# Antibody contacts with a FeoA domain

The antibody Fv examined here covered a surface of the *Pseudoramibacter* FeoA domain protein formed by two helices, the neighbouring strands and their connecting loops. All structures were modelled, and every effect on binding described below came from calculation rather than experiment.

Target sequence: MWCFAAPSDAARCQIKRRSAHEKWKEEREEDMPLSLADLNTEYQIKFIRGKDEVIKHMNDLGFVLGATVKPIQKLGGNLIVQIKESRVAIDKSMADKIIV

Starting Fv: VH: QVQLQQSDAELVKPGASVKISCKASGYTLTSQLFHWAKQKPEQGLEWIGYIDPTLGITKYNEKFKGKATLTADKSSSTAYMQLNSLTSEDSAVYFCKRLDLEHWGQGTTLTVSS VL: DIQMTQSPASLSVSVGETVTITCRASENIDDTLAWYQQKQGKSPQLLVYATSNLEDGVPSRFSGSGSGTQYSLKINSLQSEDFGSYYCQHSYLMIMTFGGGTRLEIK

Structure prediction before any mutation:
């Protein structure tokens, strides 16, 4: 976050990365559920929400911290995700728990 | 475009085992997991489990652990379900499905003779 | 495990009537509910996904609604081709759970 002073200084402060408006925007983009992520874009998993048993289940499927995940398309209420060498259809509840 | 073709109906004796196949054909960017479900006559659908043929990962409905064994051949895009120690309660139509596909396999009818 | 309780188990109705089928989940399923139609001897066909989204090609006389633990499929002005069985289905972490089904028969 840079250029935190005033809106008119946002462009000049881009180099320093300190605008309050830019930080608010960046924080929203920085932590997001996979369900809101852009298609055909690679992300790294930051953490997974849920009880220990839910997290273990997701880990068994390859959704582990630091793993690369790429949303491919939305189909039939599911999100098709590339994880490792596999493509997996996950429901919105699961996609909401994967933070990238 | 993508089709799930299941093996033919089976008539077997109690106590035997049977292996049902489900072959996927056609191009898809969708999930590679094969799900299996059971439907007894005049009854609802029960989920049996899934297999990921790429990762070799399986998940079973607890009710079917010990009854069903899921395997797959990645090179032929074919999933298999073996049912053991058959009884009349296993007589049903068995479907394969990929969760991301709108189509199911055509079903495989299993009749355990009595 | 999440249990899905579907009702009624069967209905006998006439063409042109309006029908509502309900599905109750034992826990909040966050609108992740689908409805399938199954004709005798055929595979299930998707009607509605994510509670209220109609699958392509499904007539607008079908509608889904609900939230939390209670969901409904409504069929307005039944047509002869609408008779068959209906199932609700929920997927959580790729575990599929089905309702018990509703047989919709012509009176």

Binder residues carry the prefix H: or L: for the heavy or light chain, numbered sequentially along each; unprefixed residues belong to the target. Each design was built on, and compared with, the current lead, initially the starting Fv.

## The helical face and adjoining strand

H:L33I + H:D100E + L:L93H was predicted to diminish binding sharply. Originally, H:Leu33 lay against Val88 and H:Asp100 against Ile80, while L:Leu93 in CDR-L3 met Val54, Met58 and Met94. The variant could not be placed reliably, although a polar histidine plausibly suited that hydrophobic patch poorly.

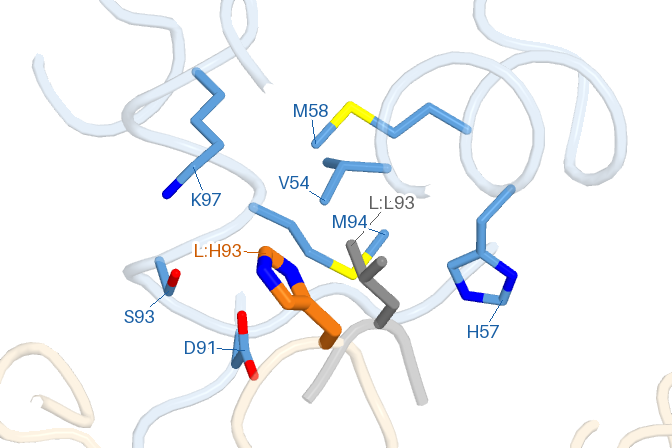
L:L93H near Val54, Met58 and Met94, with the old side chain in gray, the new one in orange and target residues in blue. These views use one predicted model apiece and draw its polar contacts as dashes; the discussion ignores those that don't recur across predictions.

With H:L33N + H:L55F, predicted binding was improved, and this design became the current lead. In CDR-H2, H:Leu55 had touched Ser86, whereas the larger phenylalanine reached Leu61 and Val88, hydrophobic partners suited to its ring. H:Asn33 gave up the Val88 contact and only grazed Ala89. H:Ile57 gained Asp60 and H:Lys59 lost His57, so the gain could not be assigned to the ring alone.

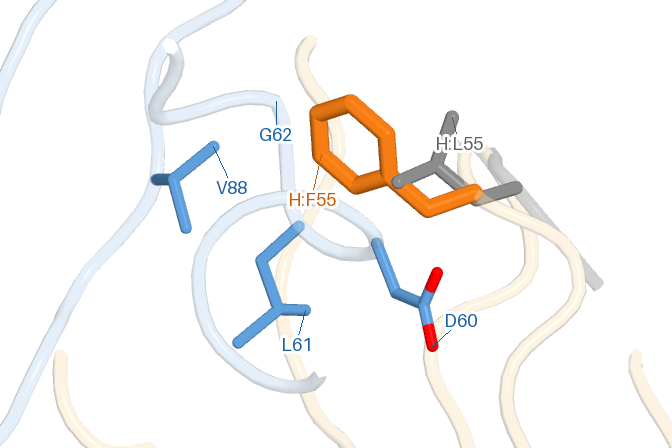
H:L55F near Asp60, Leu61 and Val88, with the old binder superimposed on the new pose.

H:I57F + H:L101R + L:Y92R was expected to hurt binding severely. In the lead, H:Ile57 rested on Asp60 and Leu61, H:Leu101 brushed Leu75, and L:Tyr92 lay against Ser93 and Lys97. No dependable pose emerged, but an arginine beside Lys97 may have been repelled.

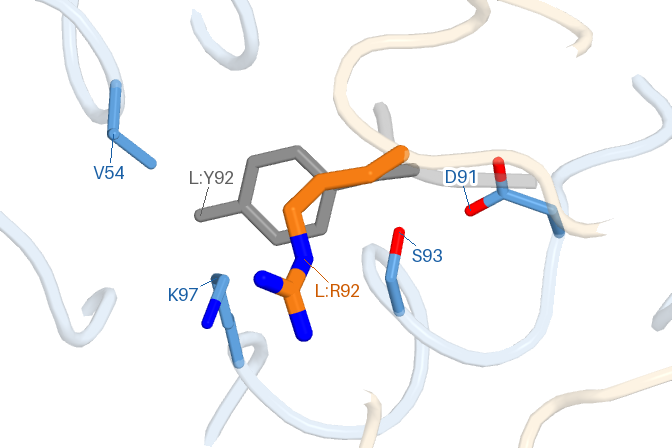
L:Y92R near Asp91, Ser93 and Lys97, with the variant superimposed on the earlier pose.

Predicted binding was greatly reduced by L:E55S + L:L93T, and the model did not settle on a complex. L:Glu55 had scarcely reached Gly76, whereas L:Leu93 contacted Val54, Met94 and Lys97, with backbone hydrogen bonds to Asp91 and Ser93. The shorter, more polar threonine was therefore the likelier cause.

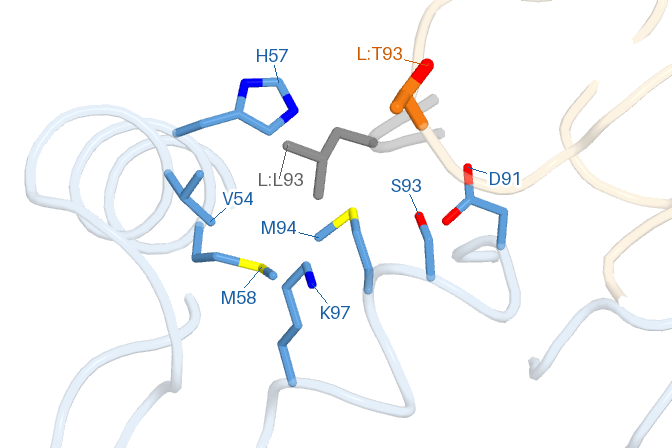
L:L93T near Val54, Met94 and Lys97, with the variant overlaid on the earlier pose.

## The surface around CDR-H3

Although chemically conservative, H:Y50F + H:L99I was predicted to be strongly deleterious. H:Tyr50 had lightly touched His57 and Leu61; H:Leu99 lay against Asn78 and Ala89, its backbone hydrogen-bonded to Asn78. Without a trustworthy pose, the lost hydroxyl and isoleucine's branching near the backbone both remained possible explanations.

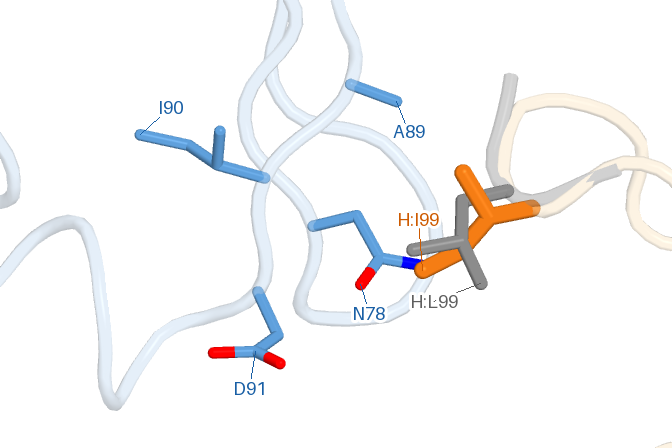
H:L99I beside Asn78, Ala89, Ile90 and Asp91.

H:D100I + H:L101W + L:M94W also diminished predicted binding greatly, leaving the pose uncertain. The two CDR-H3 positions had bordered Ile80 and Leu75, respectively. L:Met94 had fitted against Ile90 and Met94, with a backbone hydrogen bond to Asp91, and a rigid indole may have been too bulky to replace its flexible chain.

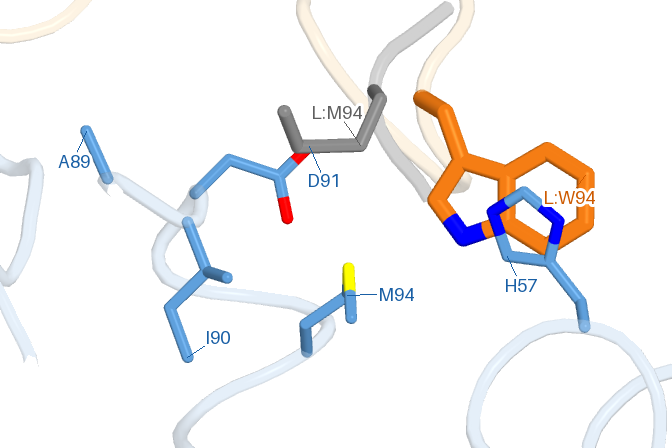
L:M94W near Ile90, Asp91 and Met94, with the variant placed on the earlier pose.

For H:D100E + L:E55D + L:S91M, predicted binding was much reduced. H:Glu100 still met Ile80, L:Met91 still met Asp91, and L:Asp55 lost only a marginal contact with Gly76. These small differences did not explain the loss, though methionine was a poor chemical partner for a carboxylate.

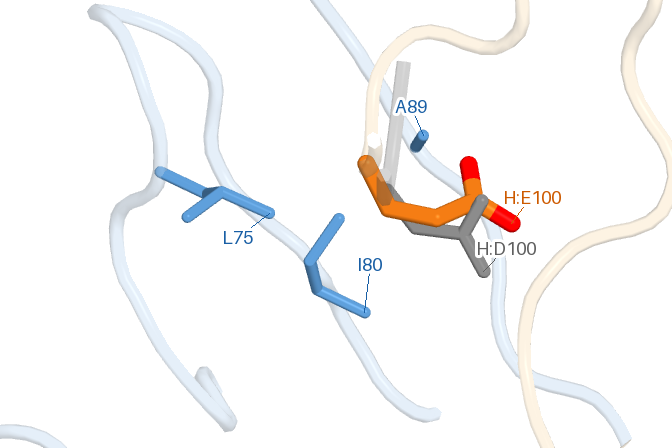
H:D100E beside Leu75, Ile80 and Ala89.

## The charged helix and interface margins

H:L29V + L:T32D + L:Y92E was predicted to boost binding and became the current lead. L:Asp32 in CDR-L1 retained the threonine's contact with Lys92, while L:Glu92 only skimmed Asp91, Ser93 and Lys97, the latter two formerly covered by tyrosine. Negative charge near these lysines may have outweighed the lost packing. Heavy-chain position 29 had no stable contact before or after, but H:Ser31 gained Val88 and H:Tyr50 gained His57.

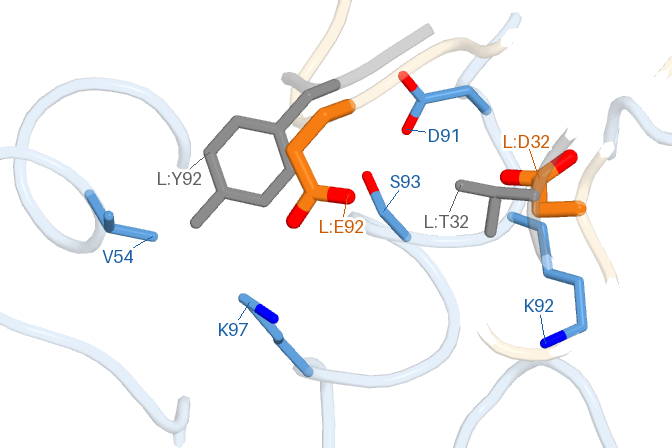
L:Y92E + L:T32D near Asp91, Lys92, Ser93 and Lys97.

H:P53S + H:E102H + L:M96L was predicted to be beneficial and was carried forward as the current lead. None of the new residues contacted the target consistently, and only H:Glu102 had previously grazed it, at Leu75, so the effect was presumably indirect. H:Ser31 formed a backbone-to-backbone hydrogen bond with Arg87, and H:Asp52 met Leu61. However, H:Asp100 and L:Asp32 lost their packing on Ile80 and Lys92, and L:Asp30 approached the like-charged Asp96.

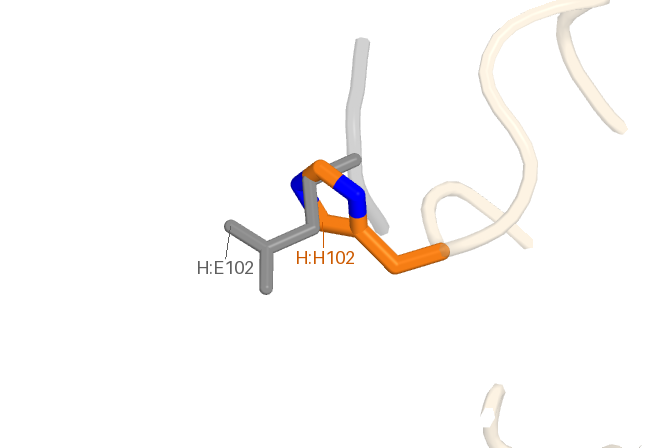
H:E102H, with no target residue close enough to be drawn.

## The Leu61 and Asp91 sites

Predicted binding was essentially unchanged by H:V29L + H:F55N, so the lead was retained. Either residue at position 29 just reached Arg87. H:Asn55 only brushed Asp60 and Leu61, where phenylalanine had covered Leu61, Ser86 and Val88. The H:Ser31 bond to Arg87 disappeared, while H:Lys59 regained His57. The aromatic ring was apparently dispensable in this combination.

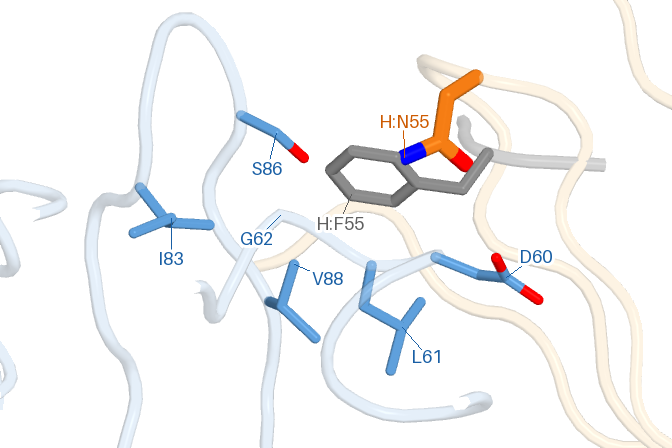
H:F55N near Leu61, Ser86 and Val88.

L:S91T + L:L93I was expected to hurt binding badly. L:Ser91 had hydrogen-bonded to Asp91, but threonine made no lasting contact despite its hydroxyl. L:Ile93 kept Val54 and Met94 and reached His57 and Met58, yet lost Lys97 and the backbone bonds to Asp91 and Ser93. L:Met94 also left Ile90, suggesting that the two β-branched residues had displaced CDR-L3.

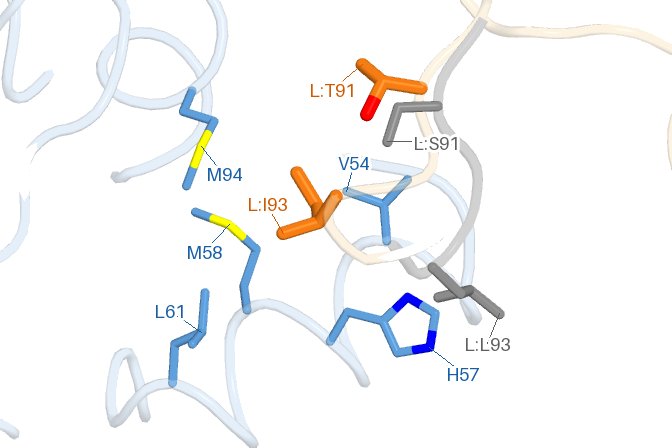
L:L93I + L:S91T near Val54, His57, Met58 and Met94, with the old binder superimposed on the new pose.

H:F55G + L:D32N + L:Y49H reduced predicted binding. Glycine gave up all of the phenylalanine's contacts, and H:Ser31 lost its bond to Arg87. L:Asn32 sat closer against Lys92 but lacked a charge, while the framework residue L:His49 added Gly77 to the tyrosine's Gly76 contact. These gains, and a new hydrogen bond from H:Asn33 to the Ala89 backbone, apparently did not compensate.

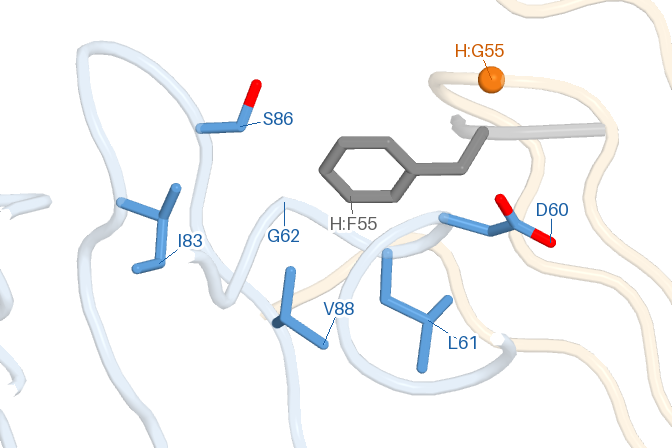
H:F55G near Leu61, Ser86 and Val88.

The pair H:D52F + L:S91Y was predicted to be highly deleterious. H:Phe52 retained the aspartate's contact with Leu61, but H:Phe55 lost Ser86 and Val88, perhaps crowded by the neighbouring ring. L:Tyr91 touched Asp91 without reproducing the hydrogen bond of the much smaller serine.

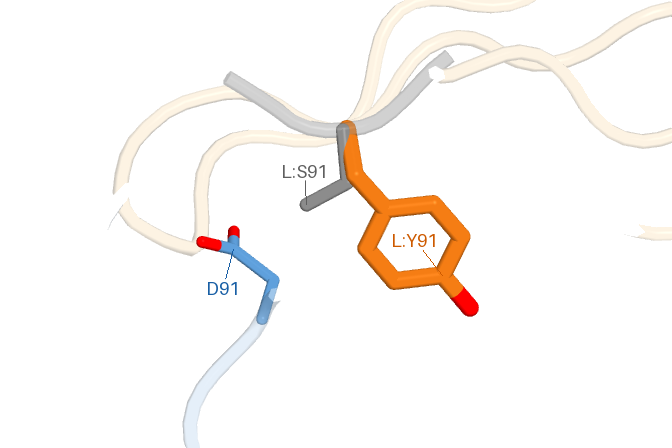
L:S91Y beside Asp91.

With H:F55L + H:L99M, predicted binding was reduced. H:Leu55 kept Leu61 but lost Ser86 and Val88. H:Met99 preserved the leucine's contacts with Asn78, Ala89 and Ile90 and added Asp91. Because the asparagine variant had tolerated less packing at position 55, the smaller side chain alone was an incomplete explanation; methionine may also have fitted less well.

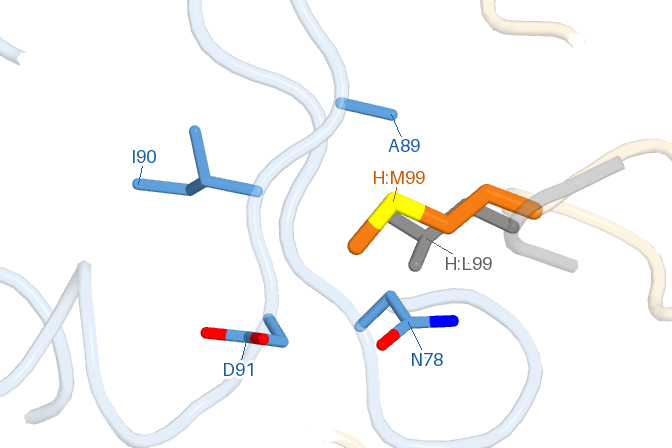
H:L99M beside Asn78, Ala89, Ile90 and Asp91.

## Charges around the interface

H:I57K + L:E92Y was predicted to diminish binding markedly. H:Lys57 retained the isoleucine's contacts with Asp60 and Leu61 but formed no salt bridge. L:Tyr92 restored packing on Ser93 and Lys97 at the cost of a negative charge. The hydrogen bonds from H:Ser31 to Arg87 and from H:Tyr50 to His57 were also lost, and may have mattered more than the recovered packing.

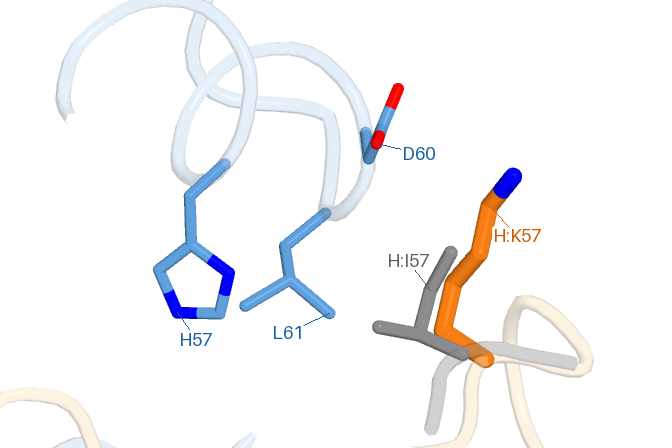
H:I57K beside His57, Asp60 and Leu61.

Predicted binding fell steeply with L:D30S + L:S91N. Serine at position 30 removed the unfavourable approach to Asp96, but also a salt bridge with Lys92. L:Asn91 touched Asp91 without hydrogen-bonding to it, and H:Ser31 lost its bond to Arg87. Any of these polar losses could have contributed.

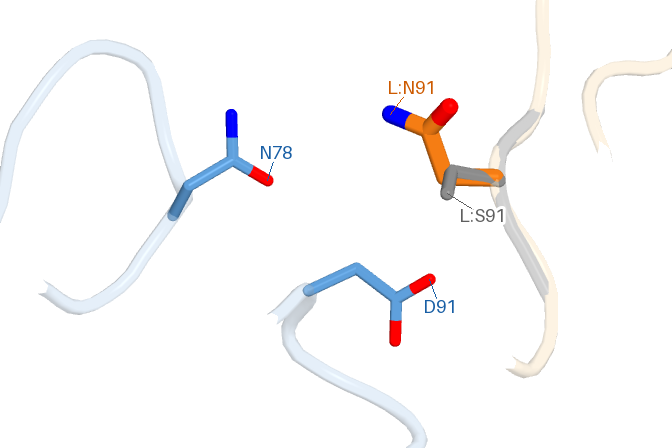
L:S91N near Asn78 and Asp91.

H:T30D + H:D52Y + H:D100W was expected to hurt binding greatly. H:Asp30, like the threonine, only grazed Arg87, and also brushed Ile80 and Ala89. H:Tyr52 added Val88 to the Leu61 contact, and H:Trp100 lay against Leu75 and Ile80, where aspartate had merely skimmed Leu75 and Asn78. The added contacts did not account for the decline.

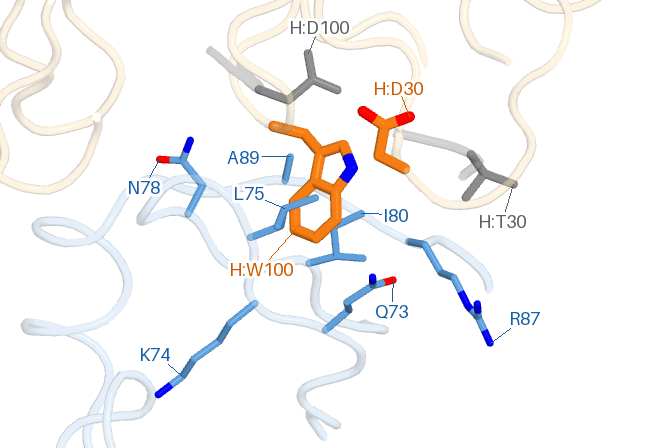
H:D100W + H:T30D near Leu75, Asn78, Ile80 and Arg87.

## Preferences of the FeoA surface

The best design overall carried H:L29V + H:L33N + H:P53S + H:L55F + H:E102H + L:T32D + L:Y92E + L:M96L. Its predicted binding was greatly improved over the starting Fv, and its interface was modelled with confidence.

Final Fv: VH: QVQLQQSDAELVKPGASVKISCKASGYTVTSQNFHWAKQKPEQGLEWIGYIDSTFGITKYNEKFKGKATLTADKSSSTAYMQLNSLTSEDSAVYFCKRLDLHHWGQGTTLTVSS VL: DIQMTQSPASLSVSVGETVTITCRASENIDDDLAWYQQKQGKSPQLLVYATSNLEDGVPSRFSGSGSGTQYSLKINSLQSEDFGSYYCQHSELMILTFGGGTRLEIK

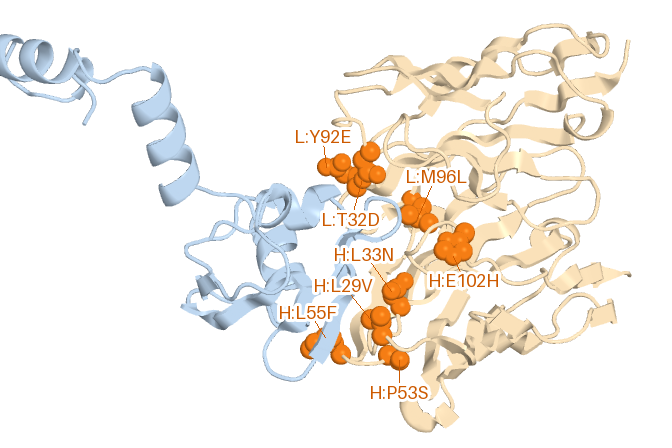
The final complex, with the target in pale blue, the binder in pale orange and side chains differing from the start as orange spheres.

Because substitutions were always combined, preferences at individual positions remained inferences. The predictions favoured an intact CDR-L3 core: small, polar L:Ser91 bonded to Asp91, L:Leu93 against Val54, Met94 and Lys97, and flexible L:Met94 against Ile90 and Met94. Acidic residues at light-chain positions 30, 32 and 92 appeared to suit the lysine-bearing helix, with L:Asp30 bridging to Lys92.

In the heavy chain, the predictions favoured aliphatic H:Leu99 against Asn78, Ala89 and Ile90, H:Ile57 against Leu61, and the H:Tyr50 hydroxyl near His57. H:Phe55 covered Leu61 and Val88, although asparagine was tolerated in one combination. The backbone bond from H:Ser31 to Arg87 completed the interface but was not essential.

The predictions argued against enlarging L:Ser91 or H:Asp100, replacing L:Leu93 even with isoleucine, and placing aromatic residues at heavy-chain position 52. Additional contacts alone did not reliably improve predicted binding.